Scientist: A tryptophan stands out on a loop of our target, the damage-inducible protein DinB from the FCB group, beside a cluster of histidines. The target sequence is: MNHLHRLFAHMAWADDRALKSLHDSRSSVAGAMAIYSHVLGAEHTWLTRITGAKAAMAVWPTLTLEECARVGRENVEAFERIIADATAEQLHGGITYRNSAGDEFTSSLEDILLHVALHGAYHRAQVALMLRSAGETPATTDYIFFTRGAPAATQPPR

The starting design, a 94-residue minibinder, is: SDMAEDIRELLRLLARLIKSANSSDASSEEGIQARLQLLLQMRQVVSKMKKSIRSSKNADSKASKAALAALEKLERILDRMIIAIIKKMDGFNF

Co-folded model of the target and the binder:
Amino acid sequence: MNHLHRLFAHMAWADDRALKSLHDSRSSVAGAMAIYSHVLGAEHTWLTRITGAKAAMAVWPTLTLEECARVGRENVEAFERIIADATAEQLHGGITYRNSAGDEFTSSLEDILLHVALHGAYHRAQVALMLRSAGETPATTDYIFFTRGAPAATQPPR
Amino acid sequence: SDMAEDIRELLRLLARLIKSANSSDASSEEGIQARLQLLLQMRQVVSKMKKSIRSSKNADSKASKAALAALEKLERILDRMIIAIIKKMDGFNF
Repeated sequence: MNHLHRLFAHMAWADDRALKSLHDSRSSVAGAMAIYSHVLGAEHTWLTRITGAKAAMAVWPTLTLEECARVGRENVEAFERIIADATAEQLHGGITYRNSAGDEFTSSLEDILLHVALHGAYHRAQVALMLRSAGETPATTDYIFFTRGAPAATQPPR
Repeated sequence: SDMAEDIRELLRLLARLIKSANSSDASSEEGIQARLQLLLQMRQVVSKMKKSIRSSKNADSKASKAALAALEKLERILDRMIIAIIKKMDGFNF
């Protein structure tokens, strides 16, 4: 439980730093925005699979910066509630879902939570690469940097 | 000139991209990764060209504005291709 709380605290911090980097960009960032929006769309999709709710957005949504901020907060709050309320039985328990091709899978709640955090880190690296390729200097979102007390929603140290 | 060299580099990268897309390995993970790398290199060259134009003494000329507009169109095309590849690679997570 403590590891999941810390992992999702990192996700909240990292999502916020990436959003600020997109907000502060002076260049066209449409590609980076598409990938960042997918991080949030994937988070939402996994939440609907865990809760049984209907999806409110595509896995690859088109979001404005303001919508990204709102969806990101909603996603983090929902995951934090799931982690806070989960029993050991629920963490090991299976969630059955269908992929976009319609194939059925069952995964433990714990594995889904780990996947969400890892998937976010994977794509935030791509967001950073897209921003750097456009001549911007994005904030680092590395987990180890988070553990050193880096503040959320700030520019990286020079 | 630096602009002429950048144009030659873009053409070289484009030729490599076309060759990779036509190879027997085109649908493999390795082939997809190779094309992604080529597209990112092209994007970096476009960014370098835009920066060079914007920092020139002629940055406000009609010719410079037209060149920037063309490079922005190319950048959008490259971004769409990059995103399409990333969507394909993300298929293992859906």

Colleague: All structures and binding changes here come from computation, with no measurement to confirm them. The binder's third helix lies against target Gly31, Ala34, Ile35 and that tryptophan, Trp60, while its second helix meets target Leu129, Ser133 and Ala134. Each round makes substitutions in the best design so far.

Scientist: What do Ile86Gly and Lys87Glu do?

Colleague: Predicted binding is much weaker, with no reliable pose. Ile86 rests against target Ile35, Trp60 and Gln126, and Lys87 against Trp60. Glycine removes a hydrophobic side chain and glutamate puts negative charge by the ring, so either could be responsible.

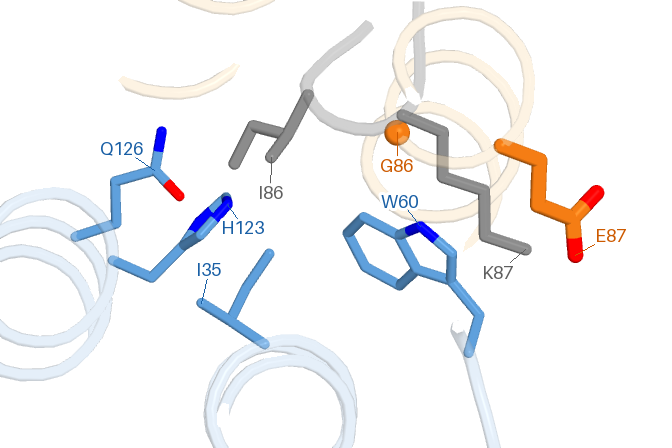
Ile86Gly and Lys87Glu near target Ile35, Trp60, His123 and Gln126, with old side chains gray, new ones orange and target residues blue. Each close-up shows one of several predicted models, with close polar atoms joined by dashes; some don't hold up in repeat predictions, and the text doesn't count them.

Scientist: And Leu40Trp, Asp79Ser, Ile83Gln and Lys87Pro?

Colleague: They make predicted binding much weaker, leaving the placement uncertain. Glutamine brings a polar group to where Ile83 covers target Gly31, Ala34 and Ile35, and proline probably distorts the third helix.

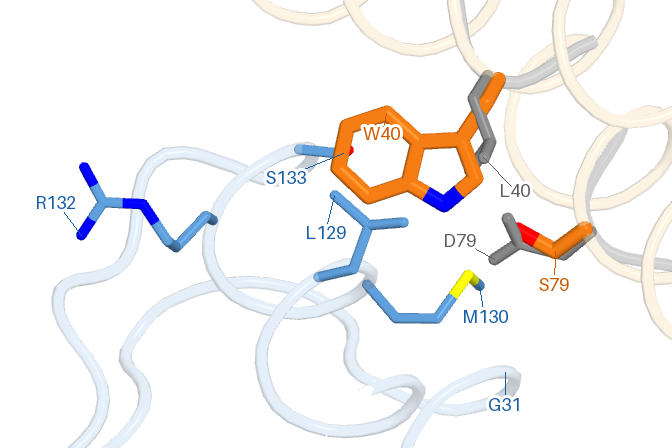
Leu40Trp and Asp79Ser, laid onto the earlier pose, near target Gly31, Leu129 and Met130.

Scientist: How about Arg43Gln, Ile83Val, Asp90Val and Phe94Asn?

Colleague: Weaker binding is predicted. Asp90 hydrogen-bonds to target His38, His119 and His123, whereas valine only leans on Tyr122 and His123, which is the likeliest cost. Asn94 keeps the backbone hydrogen bond to target Arg49.

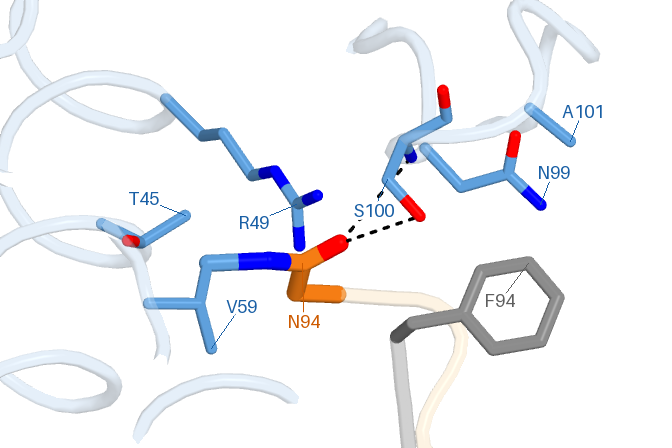
Phe94Asn near target Arg49, Val59 and Ser100.

Scientist: What about Leu40Tyr, Arg43Asp, Asp79His and Ile83Asp?

Colleague: Predicted binding is far weaker, and no convincing complex forms. Among several suspects, Asp83 would bury a charge against target Ala34 and Ile35, which cannot compensate for its lost water.

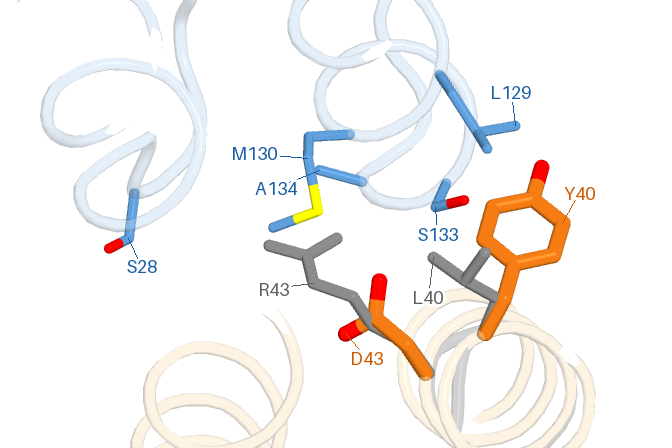
Leu40Tyr and Arg43Asp, laid onto the earlier pose, near target Leu129, Ser133 and Ala134.

Scientist: Take Leu40Tyr with Ile82Glu, Ile83Lys and Asn93Arg.

Colleague: Again predicted binding is much weaker, without a dependable pose. Ile82 sits on target Met130, so two neighbouring hydrophobic contact residues become charged, which plausibly spoils this helix face.

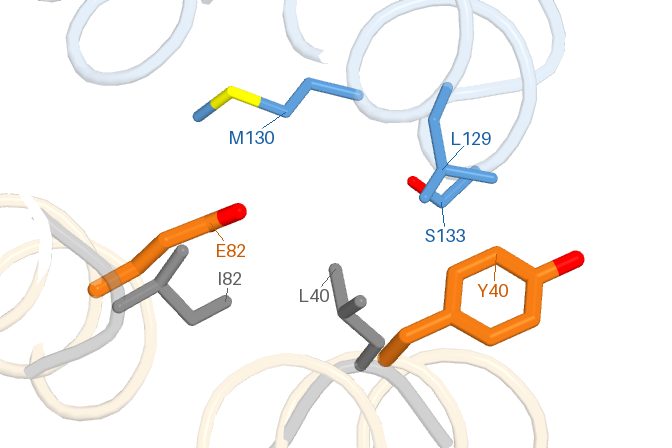
Leu40Tyr and Ile82Glu near target Leu129, Met130 and Ser133.

Scientist: And Glu75Arg with Lys87Asp?

Colleague: The pair gives much weaker predicted binding and no trustworthy placement. Glu75 only grazes target Ser28, so suspicion falls on Lys87Asp. Lysine can lay its long chain along target Trp60, while aspartate is short and anionic.

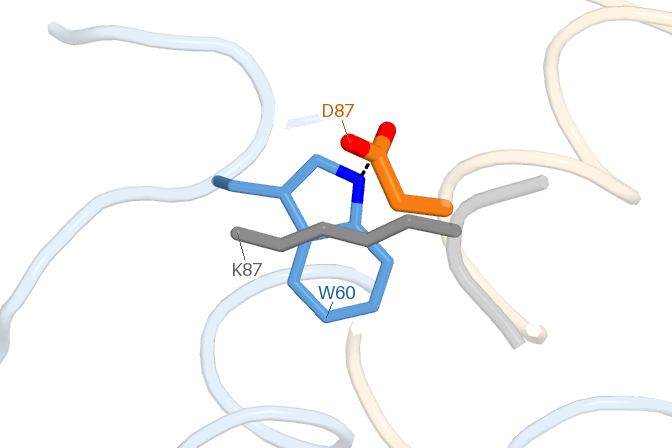
Lys87Asp beside target Trp60.

Scientist: What happens with Ile83Val and Met89His?

Colleague: Predicted binding is stronger, and both are carried forward. Val83 keeps target Gly31 and Ala34 and trades Ile35 for Trp60, while binder Asp79 gains a hydrogen bond to the target's Ala30 backbone. The smaller side chain may let the helix settle, though His89, which has no persistent contact, could contribute.

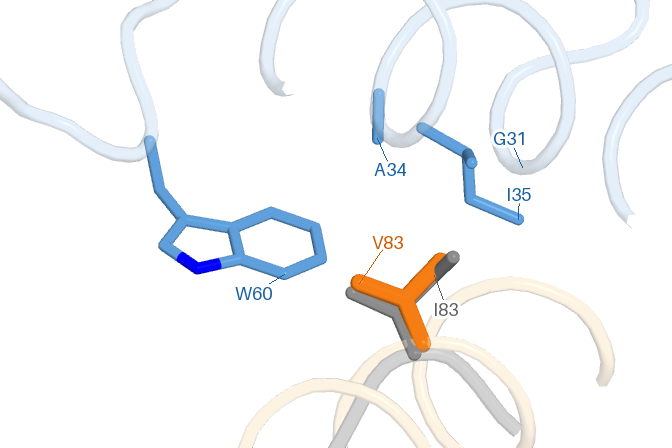
Ile83Val among target Gly31, Ala34, Ile35 and Trp60.

Scientist: Then Arg43Met and Val83Lys?

Colleague: Much weaker predicted binding follows, with no settled pose. Arg43 now lies against target Ser133, but the likelier problem is forcing a long, charged lysine into valine's snug, nonpolar site.

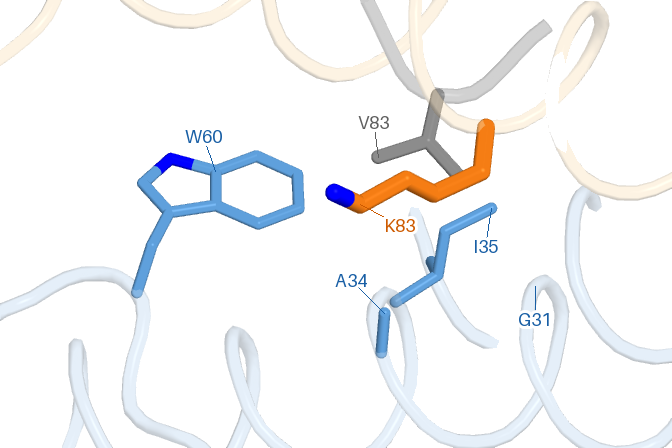
Val83Lys among target Gly31, Ala34, Ile35 and Trp60.

Scientist: What of Leu40Val, Arg43Gly, Lys50Arg and Lys51Arg?

Colleague: Predicted binding comes out weaker. Val40 still meets target Leu129, but Gly43 hardly reaches Ser133, and binder Asp79 loses its hydrogen bonds to the target's Ala30 and Gly31 backbone. New hydrogen bonds to target Ser133 and Gly135 apparently don't compensate.

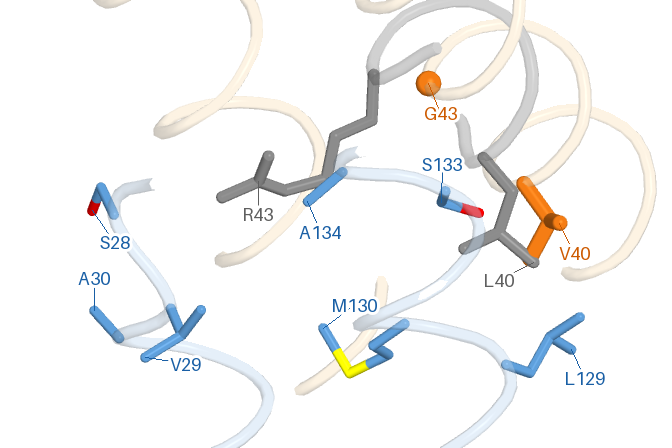
Leu40Val and Arg43Gly near target Leu129, Ser133 and Ala134.

Scientist: And Leu40Val with Asp90Glu?

Colleague: This gives stronger predicted binding, so both stay. Glu90 keeps the hydrogen bonds to target His38, His119 and His123, and its longer chain also presses against His38 and His119. That may explain the gain, although Val40, still on target Leu129, changes too. Binder Phe94 gives up a backbone hydrogen bond with target Ser100.

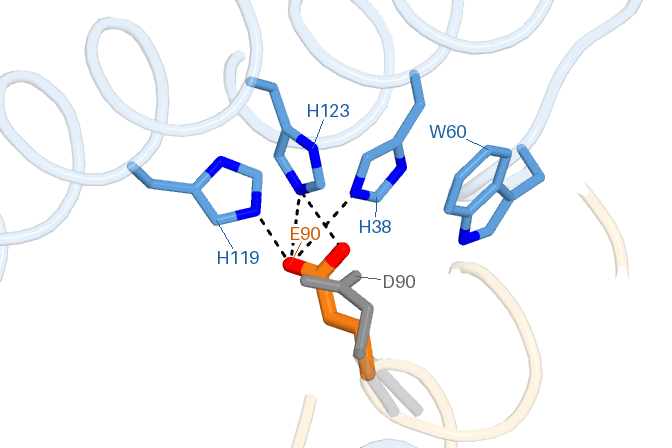
Asp90Glu among target His38, Trp60, His119 and His123.

Scientist: How do Arg43Tyr and Lys87Asn fare?

Colleague: Predicted binding is far weaker, and the pose becomes unreliable. Asparagine may be too short to cover target Trp60 as lysine does, though tyrosine could also fit poorly by target Ser133.

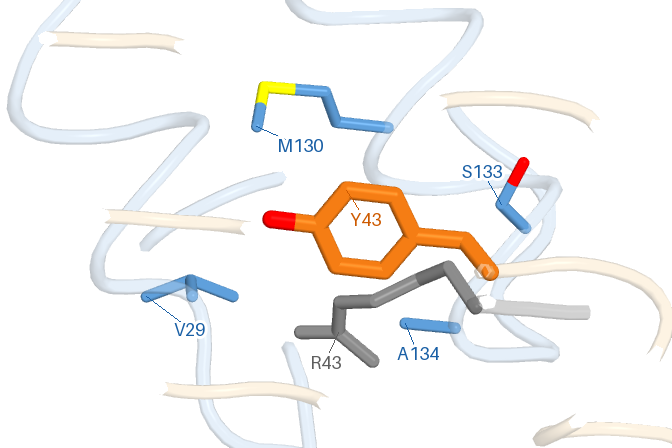
Arg43Tyr near target Met130, Ser133 and Ala134.

Scientist: Consider Val40Tyr, Gln44Leu, Ser47His and Lys87Phe.

Colleague: Together they make predicted binding weaker. Phe87 preserves the contact with target Trp60, and Tyr40 adds Met130. However, Leu44 leaves target Ser133, His47 lacks serine's hydrogen bond to the target's Ala134 backbone, and binder Asp79 loses its hydrogen bonds. The added bulk may shift the helices.

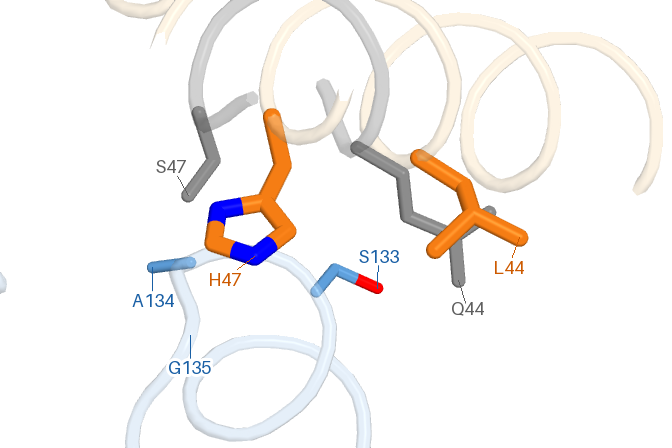
Ser47His and Gln44Leu near target Ser133, Ala134 and Gly135.

Scientist: What about Gln44Thr, Lys51Arg, Ile82Val and Phe92Gly?

Colleague: Predicted binding is stronger, and all four are kept. The contacts don't clearly say why: Val82 stays on target Met130, Thr44 only brushes Ser133, and Arg51 has no lasting partner. Gly92 may free the binder's tail to approach target Asn99, Ser100 and Ala101. Binder Arg54 also leaves the like-charged target Arg26, but it does so in the previous round too.

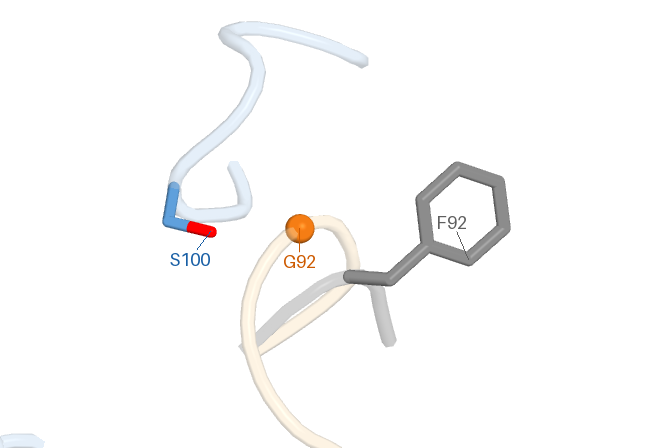
Phe92Gly beside target Ser100.

Scientist: And Ile32Phe with Phe94Gln?

Colleague: Stronger binding is predicted, making this the best design so far. Phe94 lies against target Ala42, Thr45, Val59 and His119. Glutamine keeps the last two and adds hydrogen bonds to target Trp46, His115 and His119, its amide serving as both donor and acceptor. The backbones of Gly92 and Gln94 also bond to target Ser100. Phe32 only skims target Tyr122 and Gln126, so Gln94 probably matters more.

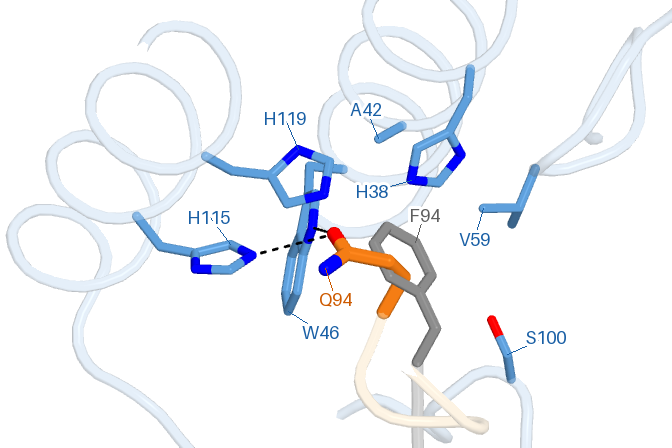
Phe94Gln among target Trp46, Val59, Ser100, His115 and His119.

Scientist: What do Val82Leu and Gln94His do?

Colleague: They leave predicted binding weaker. Leu82 still touches target Met130, and His94 keeps the backbone bonds, but its ring hydrogen-bonds to target His38 in place of Trp46, His115 and His119. Binder Val83 also slips off target Trp60, and Asp79 off Ala30.

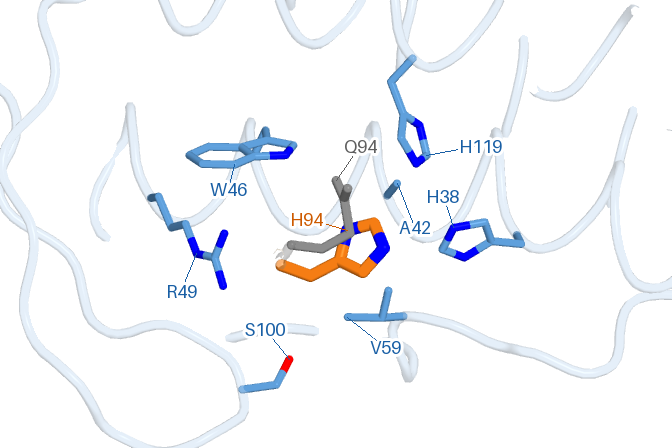
Gln94His near target His38, Trp46, Val59 and His119.

Scientist: How about Leu36Ala and Gln94Arg?

Colleague: Predicted binding is much weaker. Arg94 retains only the backbone hydrogen bond to target Arg49, perhaps because it is too long and too positive for this pocket. Ala36 loses a faint contact with target Gln126, and binder Val82 leaves target Met130.

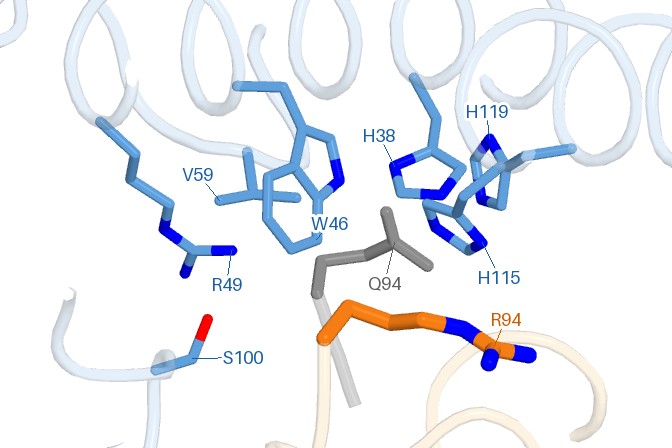
Gln94Arg near target Trp46, Arg49, His115 and His119.

Scientist: And Gln33Leu, Arg43Val, Gly92Arg and Gln94Asn?

Colleague: The result is far weaker predicted binding. Val43 still meets target Ser133, but Arg92 loses glycine's backbone bonds to target Asn99, Ser100 and Ala101. The shorter Asn94 gives up glutamine's network and bonds only to target Asn99, so the tail seems to lose its anchorage.

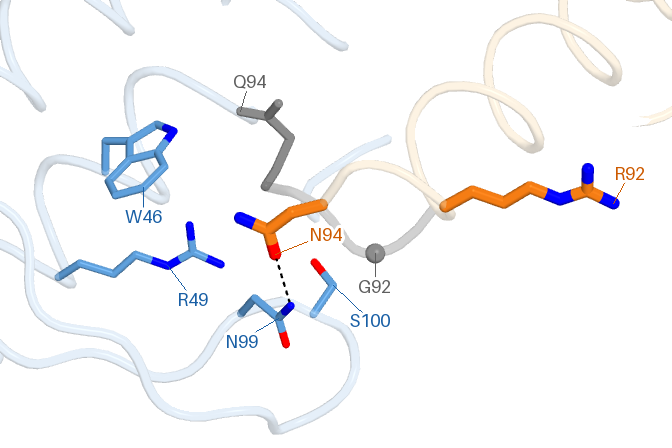
Gln94Asn and Gly92Arg, with the old binder laid onto the new pose, near target Trp46, Arg49, Asn99 and Ser100.

Scientist: What happens with Val40Met and Asp79Met?

Colleague: Predicted binding is weaker. Both methionines reach target Met130, and binder Arg43 gains hydrogen bonds. But Met79 cannot replace aspartate's bonds to the target's Ala30 and Gly31 backbone, where a carboxylate suits the start of a helix. Binder Val83 and Ile86 also lose target Trp60.

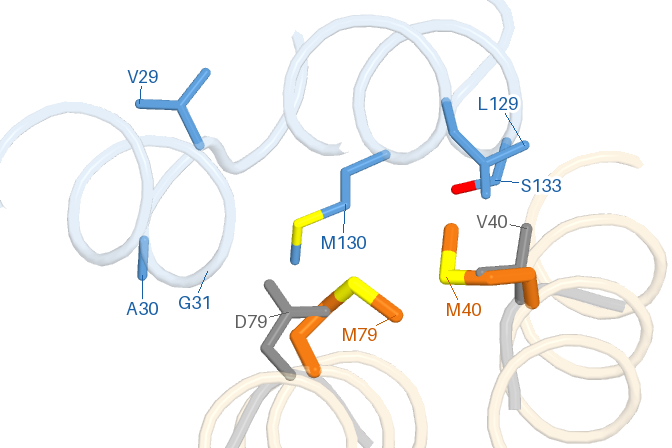
Asp79Met and Val40Met near target Ala30, Gly31, Leu129 and Met130.

Scientist: Which design is best overall?

Colleague: The one from the Ile32Phe and Phe94Gln round, with a confidently modelled interface and much stronger predicted binding than the start. It also carries Leu40Val, Gln44Thr, Lys51Arg, Ile82Val, Ile83Val, Met89His, Asp90Glu and Phe92Gly. Its sequence is: SDMAEDIRELLRLLARLIKSANSSDASSEEGFQARLQLLVQMRTVVSKMKRSIRSSKNADSKASKAALAALEKLERILDRMVVAIIKKHEGGNQ

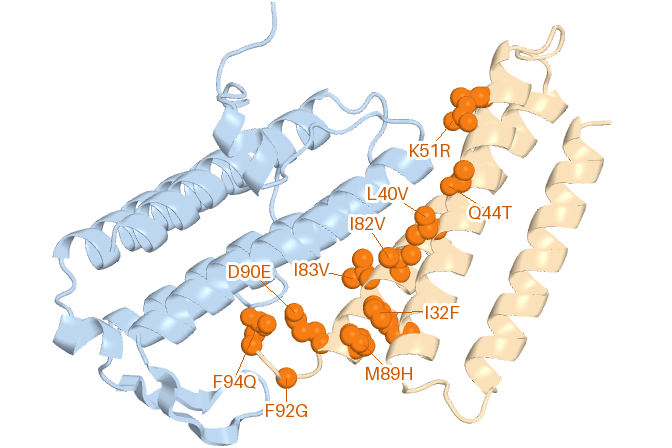
The final complex, with the target pale blue, the binder pale orange and side chains that differ from the start as orange spheres.

Scientist: So what does this target want from a binder?

Colleague: The predictions favor a compact hydrophobic face: Val82 on target Met130, Val83 on Gly31, Ala34 and Trp60, and Ile86 on Ile35 and Trp60, with the long Lys87 alongside that ring. Polar anchors flank it, with Asp79 bonding to the target's Ala30 and Gly31 backbone and Glu90 to the histidine cluster. In the tail, they favor Gly92 against the target's Asn99 to Ala101 stretch and Gln94 reaching Trp46, His115 and His119. On the second helix, Val40, Arg43 and Ser47 cover target Leu129, Ser133 and Ala134.

Most substitutions come in groups, so individual credit is inferred. Still, the predictions argue against charged or polar residues at binder position 83, short or acidic ones at 87, losing the carboxylate at 79 or 90, and replacing Gln94 with histidine, arginine or asparagine.